# Mutational analysis of a nanobody against a PIN family protein

## The starting design

The starting design was a 116-residue nanobody (VHH) modelled against a putative PIN family toxin-antitoxin system toxin component from Chloroflexota. All structures and binding outcomes were computed predictions rather than measurements. Residues are numbered sequentially along each chain, without an antibody numbering scheme.

Target sequence: MRAIIDTGIFVSALIRPQGRTGAVLQALKDERFTIIYTTDILVEVIDVLGRDKFRVKYHIHPDMVAALIDLIRLRGELVIPSQKVTACRDPKDDIFLEAALEGEAEFIVSGDFDLLDMESFENIPILRVAEFLARI

Starting nanobody sequence: QVQLVESGGGLVRTGGSLRLSCAASGSIGRVLLMKWYRQAPGLQREWIATIWPNGNTDYASSVEGRFTGSRENEETVYLYLNNLEPEDTAVYYCEVLDVRRDQDYWGQGTQVTVSS

This is the structural model for those sequences.
Amino acid sequence: MRAIIDTGIFVSALIRPQGRTGAVLQALKDERFTIIYTTDILVEVIDVLGRDKFRVKYHIHPDMVAALIDLIRLRGELVIPSQKVTACRDPKDDIFLEAALEGEAEFIVSGDFDLLDMESFENIPILRVAEFLARI
Amino acid sequence: QVQLVESGGGLVRTGGSLRLSCAASGSIGRVLLMKWYRQAPGLQREWIATIWPNGNTDYASSVEGRFTGSRENEETVYLYLNNLEPEDTAVYYCEVLDVRRDQDYWGQGTQVTVSS
Repeated sequence: MRAIIDTGIFVSALIRPQGRTGAVLQALKDERFTIIYTTDILVEVIDVLGRDKFRVKYHIHPDMVAALIDLIRLRGELVIPSQKVTACRDPKDDIFLEAALEGEAEFIVSGDFDLLDMESFENIPILRVAEFLARI
Repeated sequence: QVQLVESGGGLVRTGGSLRLSCAASGSIGRVLLMKWYRQAPGLQREWIATIWPNGNTDYASSVEGRFTGSRENEETVYLYLNNLEPEDTAVYYCEVLDVRRDQDYWGQGTQVTVSS
């Protein structure tokens, strides 16, 4: 199964590893799905985790971030989007749709209401974490 | 092919200072993180600092307050070593975390020797 994982899920998984988002990370470790990613997605993950709001407040150690990136690279497929997408209310979220299209993703997994309100993109369902975990 | 070159090591007296540099030449991806490690004789390699793309730096407790990392650009970082002690004697390495999994980037290291 091929999926796009929203950045916020990785942030939540590092903060609360025993929660549902941590279960997504465990499923990735266990090869229960293939993560589709791009350069822009990894840059966003690093940018968000490097902010004082997360890095300092939640004690996000660089080793945790490096391990996450290593896991994504090990279990994932890097794609290079050929089409620009302008579909999201927040244009920053278009990168996940571009990756989903290029990588032939079966699911987009998000906790972001702007993405979830779309319900789907190009017949690719946009799922909450709980819905995704039930299907893999 | 990407090459990592550490430089700036040398012999200094206790209380001295050095500036190490790490340059990643021939980059073909996006450099995400640049990390500093050291290895003293007979010991395991120790992480010392991570320099983020925005210039934020995290330190190991063993060097915090004495060492300062900075990023000059996407491919070049520095590590300022201050108030050096004999226990800081080691080969200092830099490592690059890149977007592409198929590339491991480690330098040959630079020797730092602190005399009494």

The nanobody lay across a largely helical surface. In CDR1, Arg30, Leu32 and Leu33 together covered target Thr39, Leu42, Val43 and Ile46. In CDR2, Trp52 rested against target Ile46, Leu49, Gly50, Arg55 and Val65, while Asp58 formed a salt bridge with target Arg55. Framework Trp47 met target His61 and Pro62, and CDR3 reached target Ala66, Ile69, Arg73 and Leu78.

Each mutant was made from, and compared with, the best design so far, termed the template.

## T57L + R100S

This mutant was a far poorer predicted binder than the starting design. Thr57 in CDR2 had only grazed target Arg55, and Arg100 in CDR3 had brushed target Arg73 and Leu78. The mutant could not be placed reliably, a loss these marginal contacts did not explain.

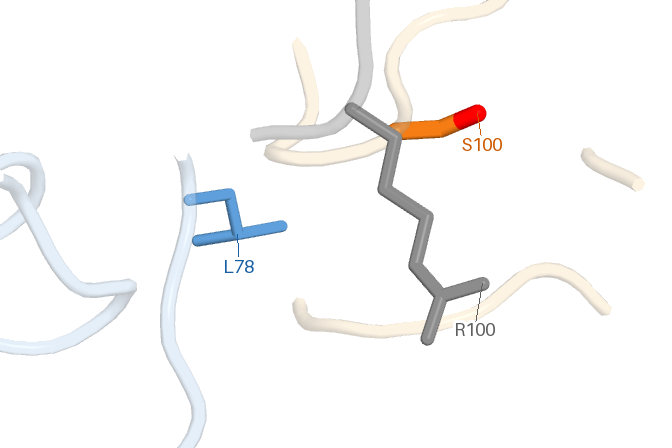
R100S near target Leu78, with the old side chain gray, the new one orange and target residues blue. These views use one predicted model apiece and draw its polar contacts as dashes; the text counts only contacts that most of the models share.

## L33Q + L97R

The combination was predicted to be strongly deleterious and gave no dependable binding mode. Leu33 in CDR1 had contacted target Ile46, and Leu97 in CDR3 had contacted target Ala66 and Ile69. Polar or charged groups probably suited these nonpolar partners badly, although the two effects were not separated.

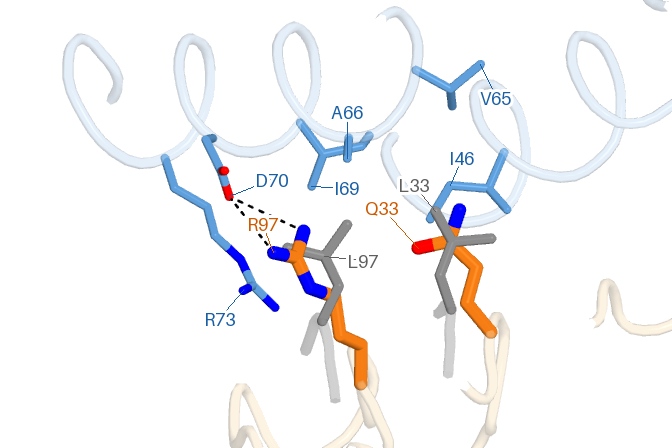
L33Q and L97R with target Ile46, Val65, Ala66, Ile69, Asp70 and Arg73.

## R30K

R30K in CDR1 yielded a poorer predicted binder. Arg30 had lain against target Thr39 and Val43, whereas the lysine mutant had no well-defined orientation. Since charge was conserved, arginine's longer reach or flat guanidinium group may have mattered in this template.

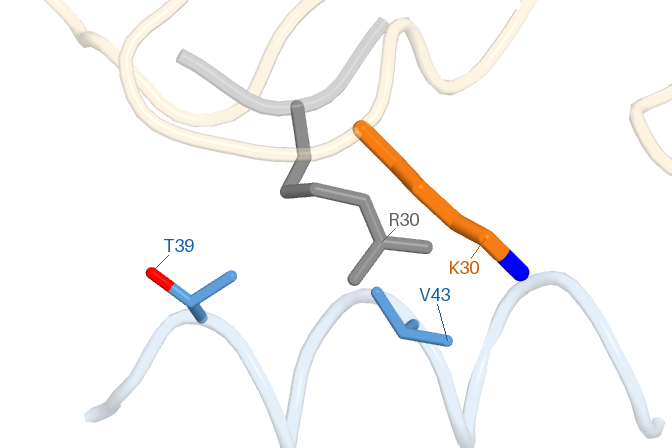
R30K beside target Thr39 and Val43.

## T50E + D58E

These CDR2 mutations were together predicted to be highly deleterious, leaving the complex uncertain. Thr50 and Asp58 had both touched target Pro62, with Asp58 also pairing with target Arg55. Glutamate at 50 may have buried a charge against the proline, or the longer acid at 58 may have fitted the salt bridge poorly.

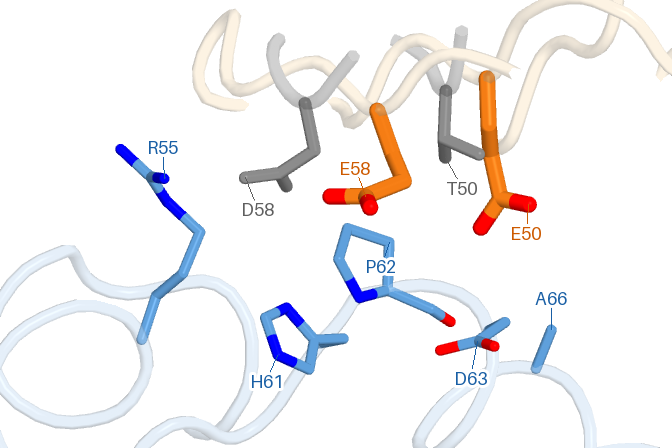
T50E and D58E with target Arg55, His61, Pro62, Asp63 and Ala66.

## D58K + D98N

A much poorer predicted binder resulted, again without a credible placement. Lysine at 58 replaced the acidic partner of target Arg55 with a potentially repulsive charge. Asp98 in CDR3 had bonded to target Arg73 through its backbone, which asparagine could in principle also do. Charge reversal was thus the likelier cause, but was not tested alone.

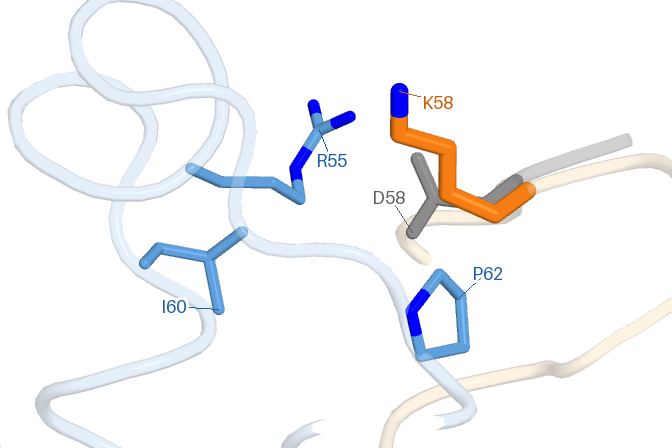
D58K with target Arg55, Ile60 and Pro62.

## W52F + R101E

This pair was predicted to be severely deleterious, and no reliable complex emerged. Phenylalanine may have been too small for the broad patch that Trp52 covered, from target Ile46 to Val65. R101E simultaneously reversed the charge of a CDR3 residue that had contacted target Arg73 and Leu74, so responsibility remained unclear.

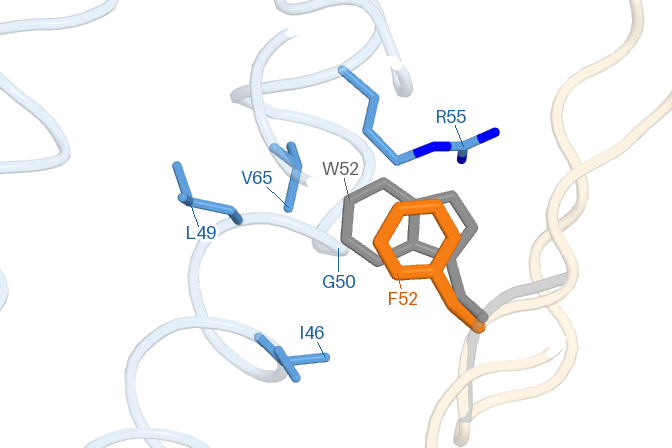
W52F among target Ile46, Leu49, Gly50, Arg55 and Val65.

## R30Y + R101S

Replacing both arginines produced a far poorer predicted binder. Arg30 had met target Thr39 and Val43, and Arg101 had met target Arg73 and Leu74; the mutant's position could not be established. A rigid ring at 30 or a short side chain at 101 may have failed to reproduce the fit of a long, flexible one.

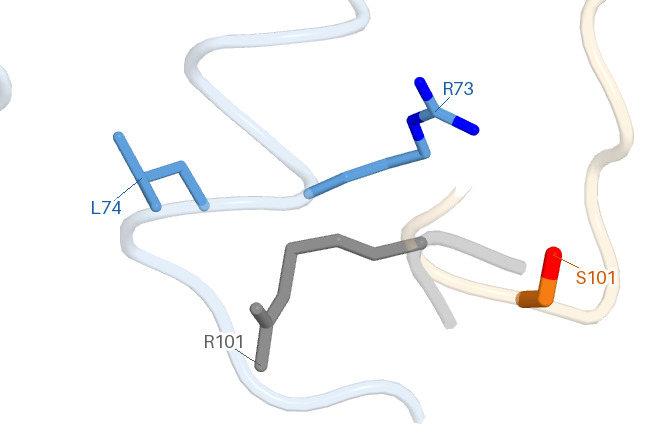
R101S near target Arg73 and Leu74, with the mutant superimposed on the template's pose.

## D58G + L97F

The double mutant was a better predicted binder and became the template. Gly58 gave up the salt bridge to target Arg55 and retained only a faint contact with target Pro62. Phe97 lay against target Leu42 and Arg73, where leucine had met Ala66 and Ile69. The larger ring plausibly offered more surface to the target's leucine and arginine, although the credit could not be assigned from this pair alone.

The nanobody also shifted. Its Val99 gained contacts with target Val43 and Ile46, and its Trp47 with target Asp63. In CDR1, Arg30 left target Thr39, and Leu32 left target Leu42 and Ile46.

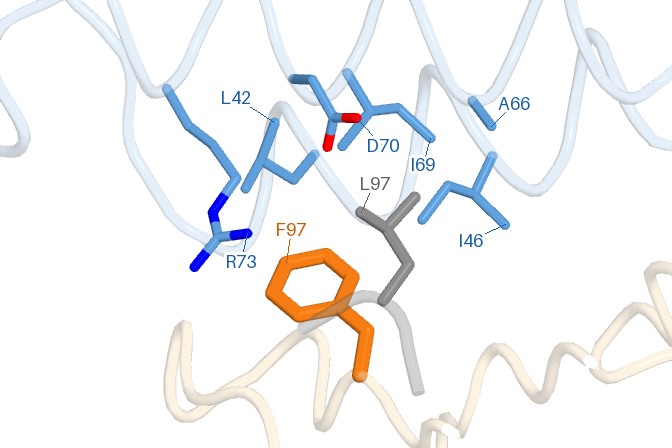
L97F with target Leu42, Ile46, Ala66, Ile69, Asp70 and Arg73.

## N56K

N56K in CDR2 was predicted to be deleterious. Asn56 had hydrogen-bonded to target Asp52 and the backbone of target Gly50. Lysine formed a salt bridge with that aspartate but lost the backbone bond, and nanobody Trp52 lost contact with target Gly50. The short amide apparently seated the loop better than a flexible charged side chain did.

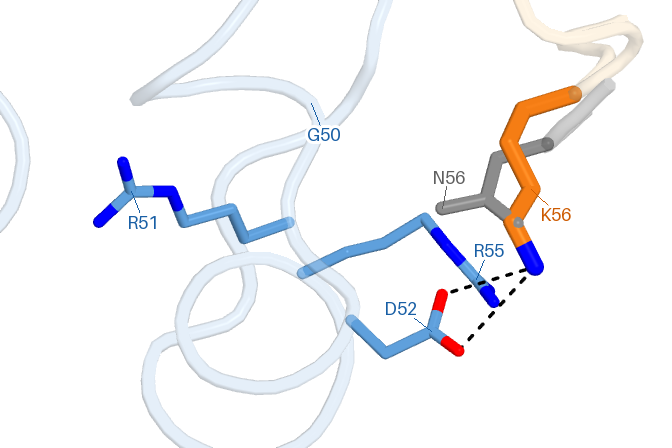
N56K with target Gly50, Arg51, Asp52 and Arg55.

## W52N + V99L

This mutant proved a much poorer predicted binder, with no trustworthy docked arrangement. Trp52 had covered target Ile46, Gly50, Pro62 and Val65, and Val99 in CDR3 had fitted against target Leu42, Val43 and Ile46. Exchanging the indole for a small amide probably removed substantial hydrophobic contact, though the longer leucine may also have interfered.

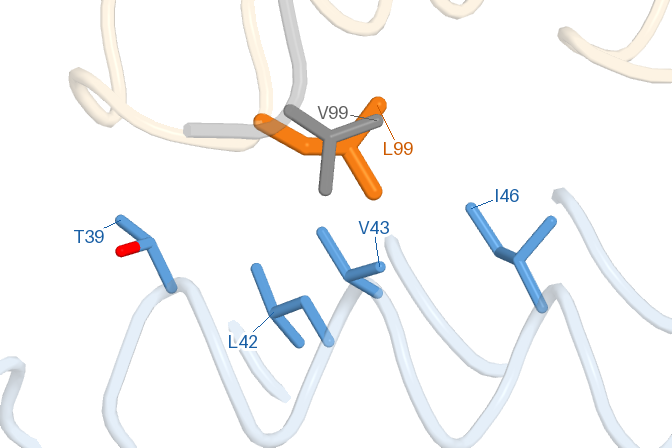
V99L beside target Thr39, Leu42, Val43 and Ile46.

## D102N

D102N in CDR3 was predicted to be essentially neutral, and the template was unchanged. Asp102 had formed a hydrogen bond with target Tyr37 and a salt bridge with target Arg73. Asparagine lost both but hydrogen-bonded to Arg73, while preserving the backbone bond to it and the contact with target Leu78. The similarly shaped amide seemed an adequate substitute.

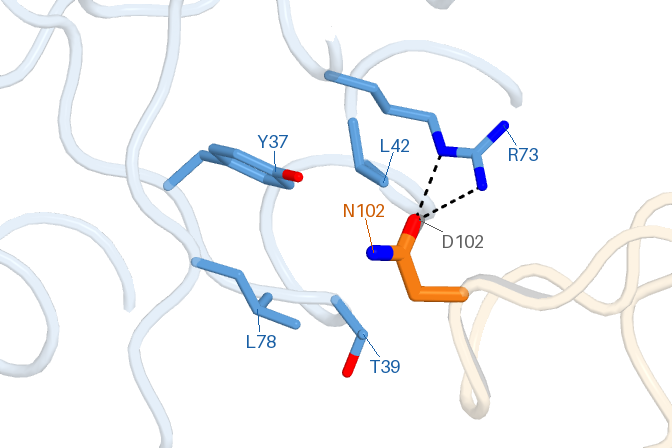
D102N with target Tyr37, Thr39, Leu42, Arg73 and Leu78.

## G58D

Restoring aspartate was predicted to be beneficial, and this mutant became the template. Whereas glycine had scarcely reached target Pro62, Asp58 rested against it and recovered the salt bridge to target Arg55. That arginine also gained contacts with nanobody Trp52 and Asn56 and a hydrogen bond from the Thr57 backbone, although nanobody Trp47 lost target Asp63. The acid probably helped organize CDR2 around the arginine.

The template now differed from the start only by L97F, identifying phenylalanine as the source of the earlier gain.

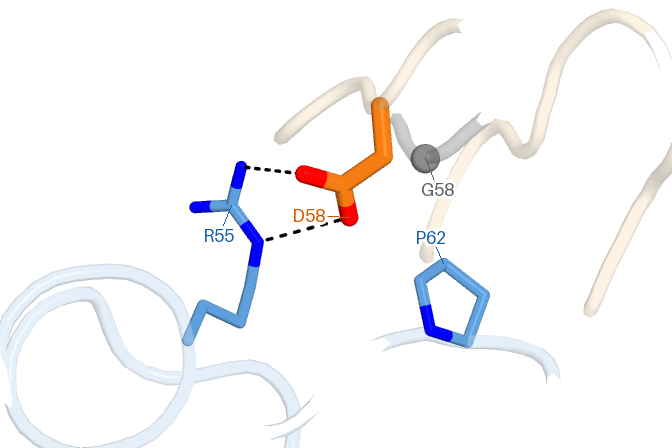
G58D with target Arg55 and Pro62.

## D102N + D104T

Removing both CDR3 acids gave a far poorer predicted binder. Each had formed a salt bridge with target Arg73. Asn102 still hydrogen-bonded to that arginine but lost target Tyr37 and Leu78, while Thr104 made only glancing contact with it. In CDR2, Asn54 also lost its bond to the backbone of target Gly50. Leaving the arginine without either countercharge may have loosened the wider interface.

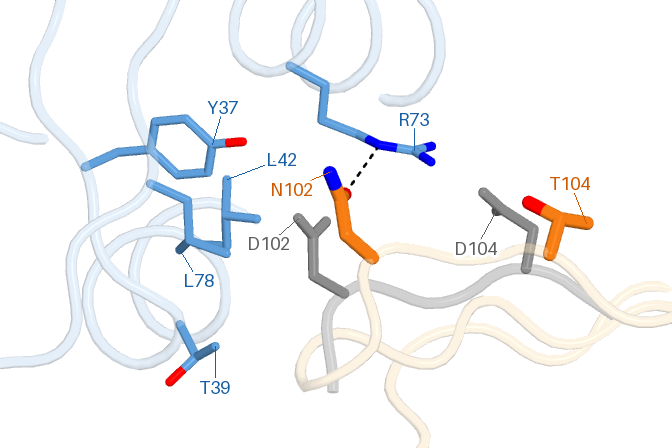
D102N and D104T with target Tyr37, Thr39, Leu42, Arg73 and Leu78.

## D102N with Asp58 restored

On this template, D102N alone was again predicted to be neutral and was not retained. Asparagine gave up the bond to target Tyr37 and replaced the salt bridge to target Arg73 with a hydrogen bond, keeping the backbone bond and the contact with target Leu78. The charge at 102 appeared dispensable while Asp104 remained.

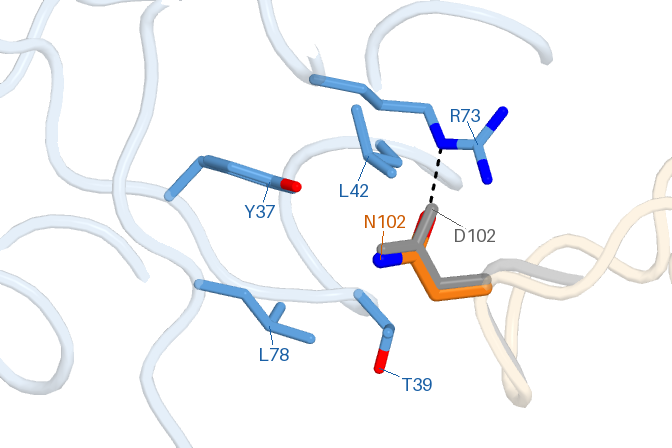
D102N near target Tyr37, Thr39, Leu42, Arg73 and Leu78.

## D104T

By itself, D104T made a poorer predicted binder. The short, neutral threonine could not replace the salt bridge from Asp104 and hardly reached target Arg73. The loss was smaller than with D102N + D104T, suggesting that Asp102 partly compensated.

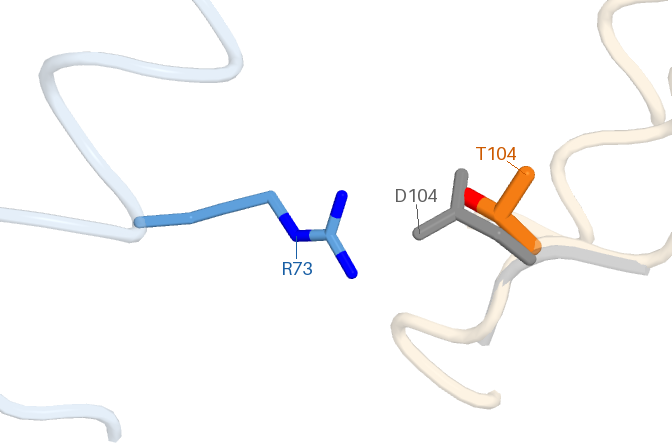
D104T beside target Arg73.

## R30K + D102N

Together, these mutations were predicted to be strongly beneficial, and the mutant became the template. Asn102 lacked aspartate's salt bridge but hydrogen-bonded to both target Tyr37 and Arg73, kept the backbone bond, and lay against target Arg73 and Leu78. Neither arginine nor lysine at 30 made a persistent target contact.

Because D102N alone had been neutral, the gain appeared to require R30K, acting either independently or jointly with it; the contacts did not explain how. R30K may have been unfavorable earlier because Arg30 then touched the target.

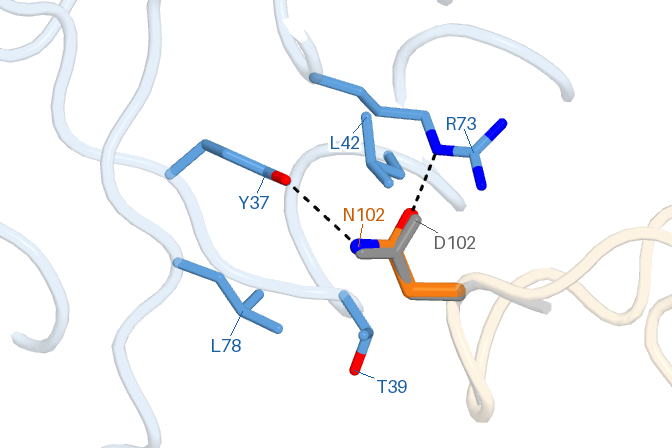
D102N among target Tyr37, Thr39, Leu42, Arg73 and Leu78.

## V99I + N102T

This CDR3 mutant was a much poorer predicted binder and was not carried forward. Ile99 kept valine's contacts with target Leu42, Val43 and Ile46. Thr102 retained only the backbone bond to target Arg73, losing the side-chain interactions with target Tyr37, Arg73 and Leu78. Threonine's shorter reach was the more evident explanation, although crowding by isoleucine could not be excluded.

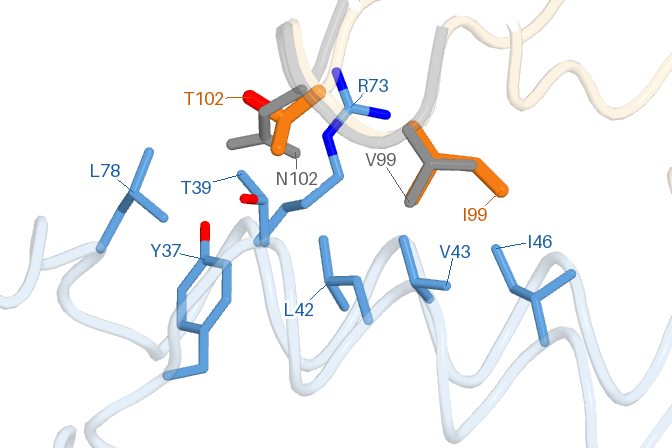
V99I and N102T with target Tyr37, Thr39, Leu42, Val43, Ile46, Arg73 and Leu78.

## The final design

The best design carried R30K + L97F + D102N. It was a far better predicted binder than the start, and its interface was modelled with confidence.

Final nanobody sequence: QVQLVESGGGLVRTGGSLRLSCAASGSIGKVLLMKWYRQAPGLQREWIATIWPNGNTDYASSVEGRFTGSRENEETVYLYLNNLEPEDTAVYYCEVFDVRRNQDYWGQGTQVTVSS

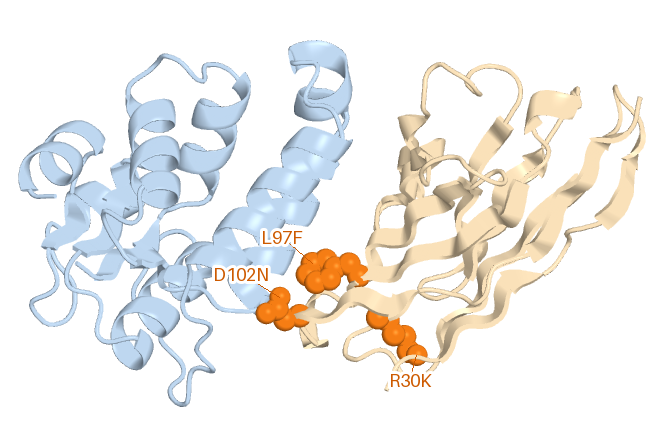
The final complex, with the target pale blue, the nanobody pale orange and side chains differing from the start as orange spheres.

## What the predictions favored

The predictions favored hydrophobic coverage of the helical surface around target Ile46. Nanobody Phe97, which outperformed leucine, finally contacted target Ile46, Ile69 and Arg73. Trp52 covered the adjoining patch, and Val99 met target Leu42, Val43 and Ile46. Replacements of these last two fared badly, but were tested only in pairs.

Around this core, the models favored an acidic partner for each of two target arginines: Asp58 for Arg55 and Asp104 for Arg73. Short polar side chains completed the site, with Asn56 bonding to target Gly50 and Asp52, and Asn102 to target Tyr37 and Arg73. Aspartate served about equally at 102 while Arg30 was present. Lys30 was favored only in the later template alongside Asn102, without a direct contact to explain it.

The predictions argued against lysine at 56, glycine at 58 and threonine at 104, and especially against removing both acids beside target Arg73. Less certainly, on the evidence of double mutants, they disfavored polar groups in the hydrophobic core, a positive charge facing target Arg55, and threonine at 102.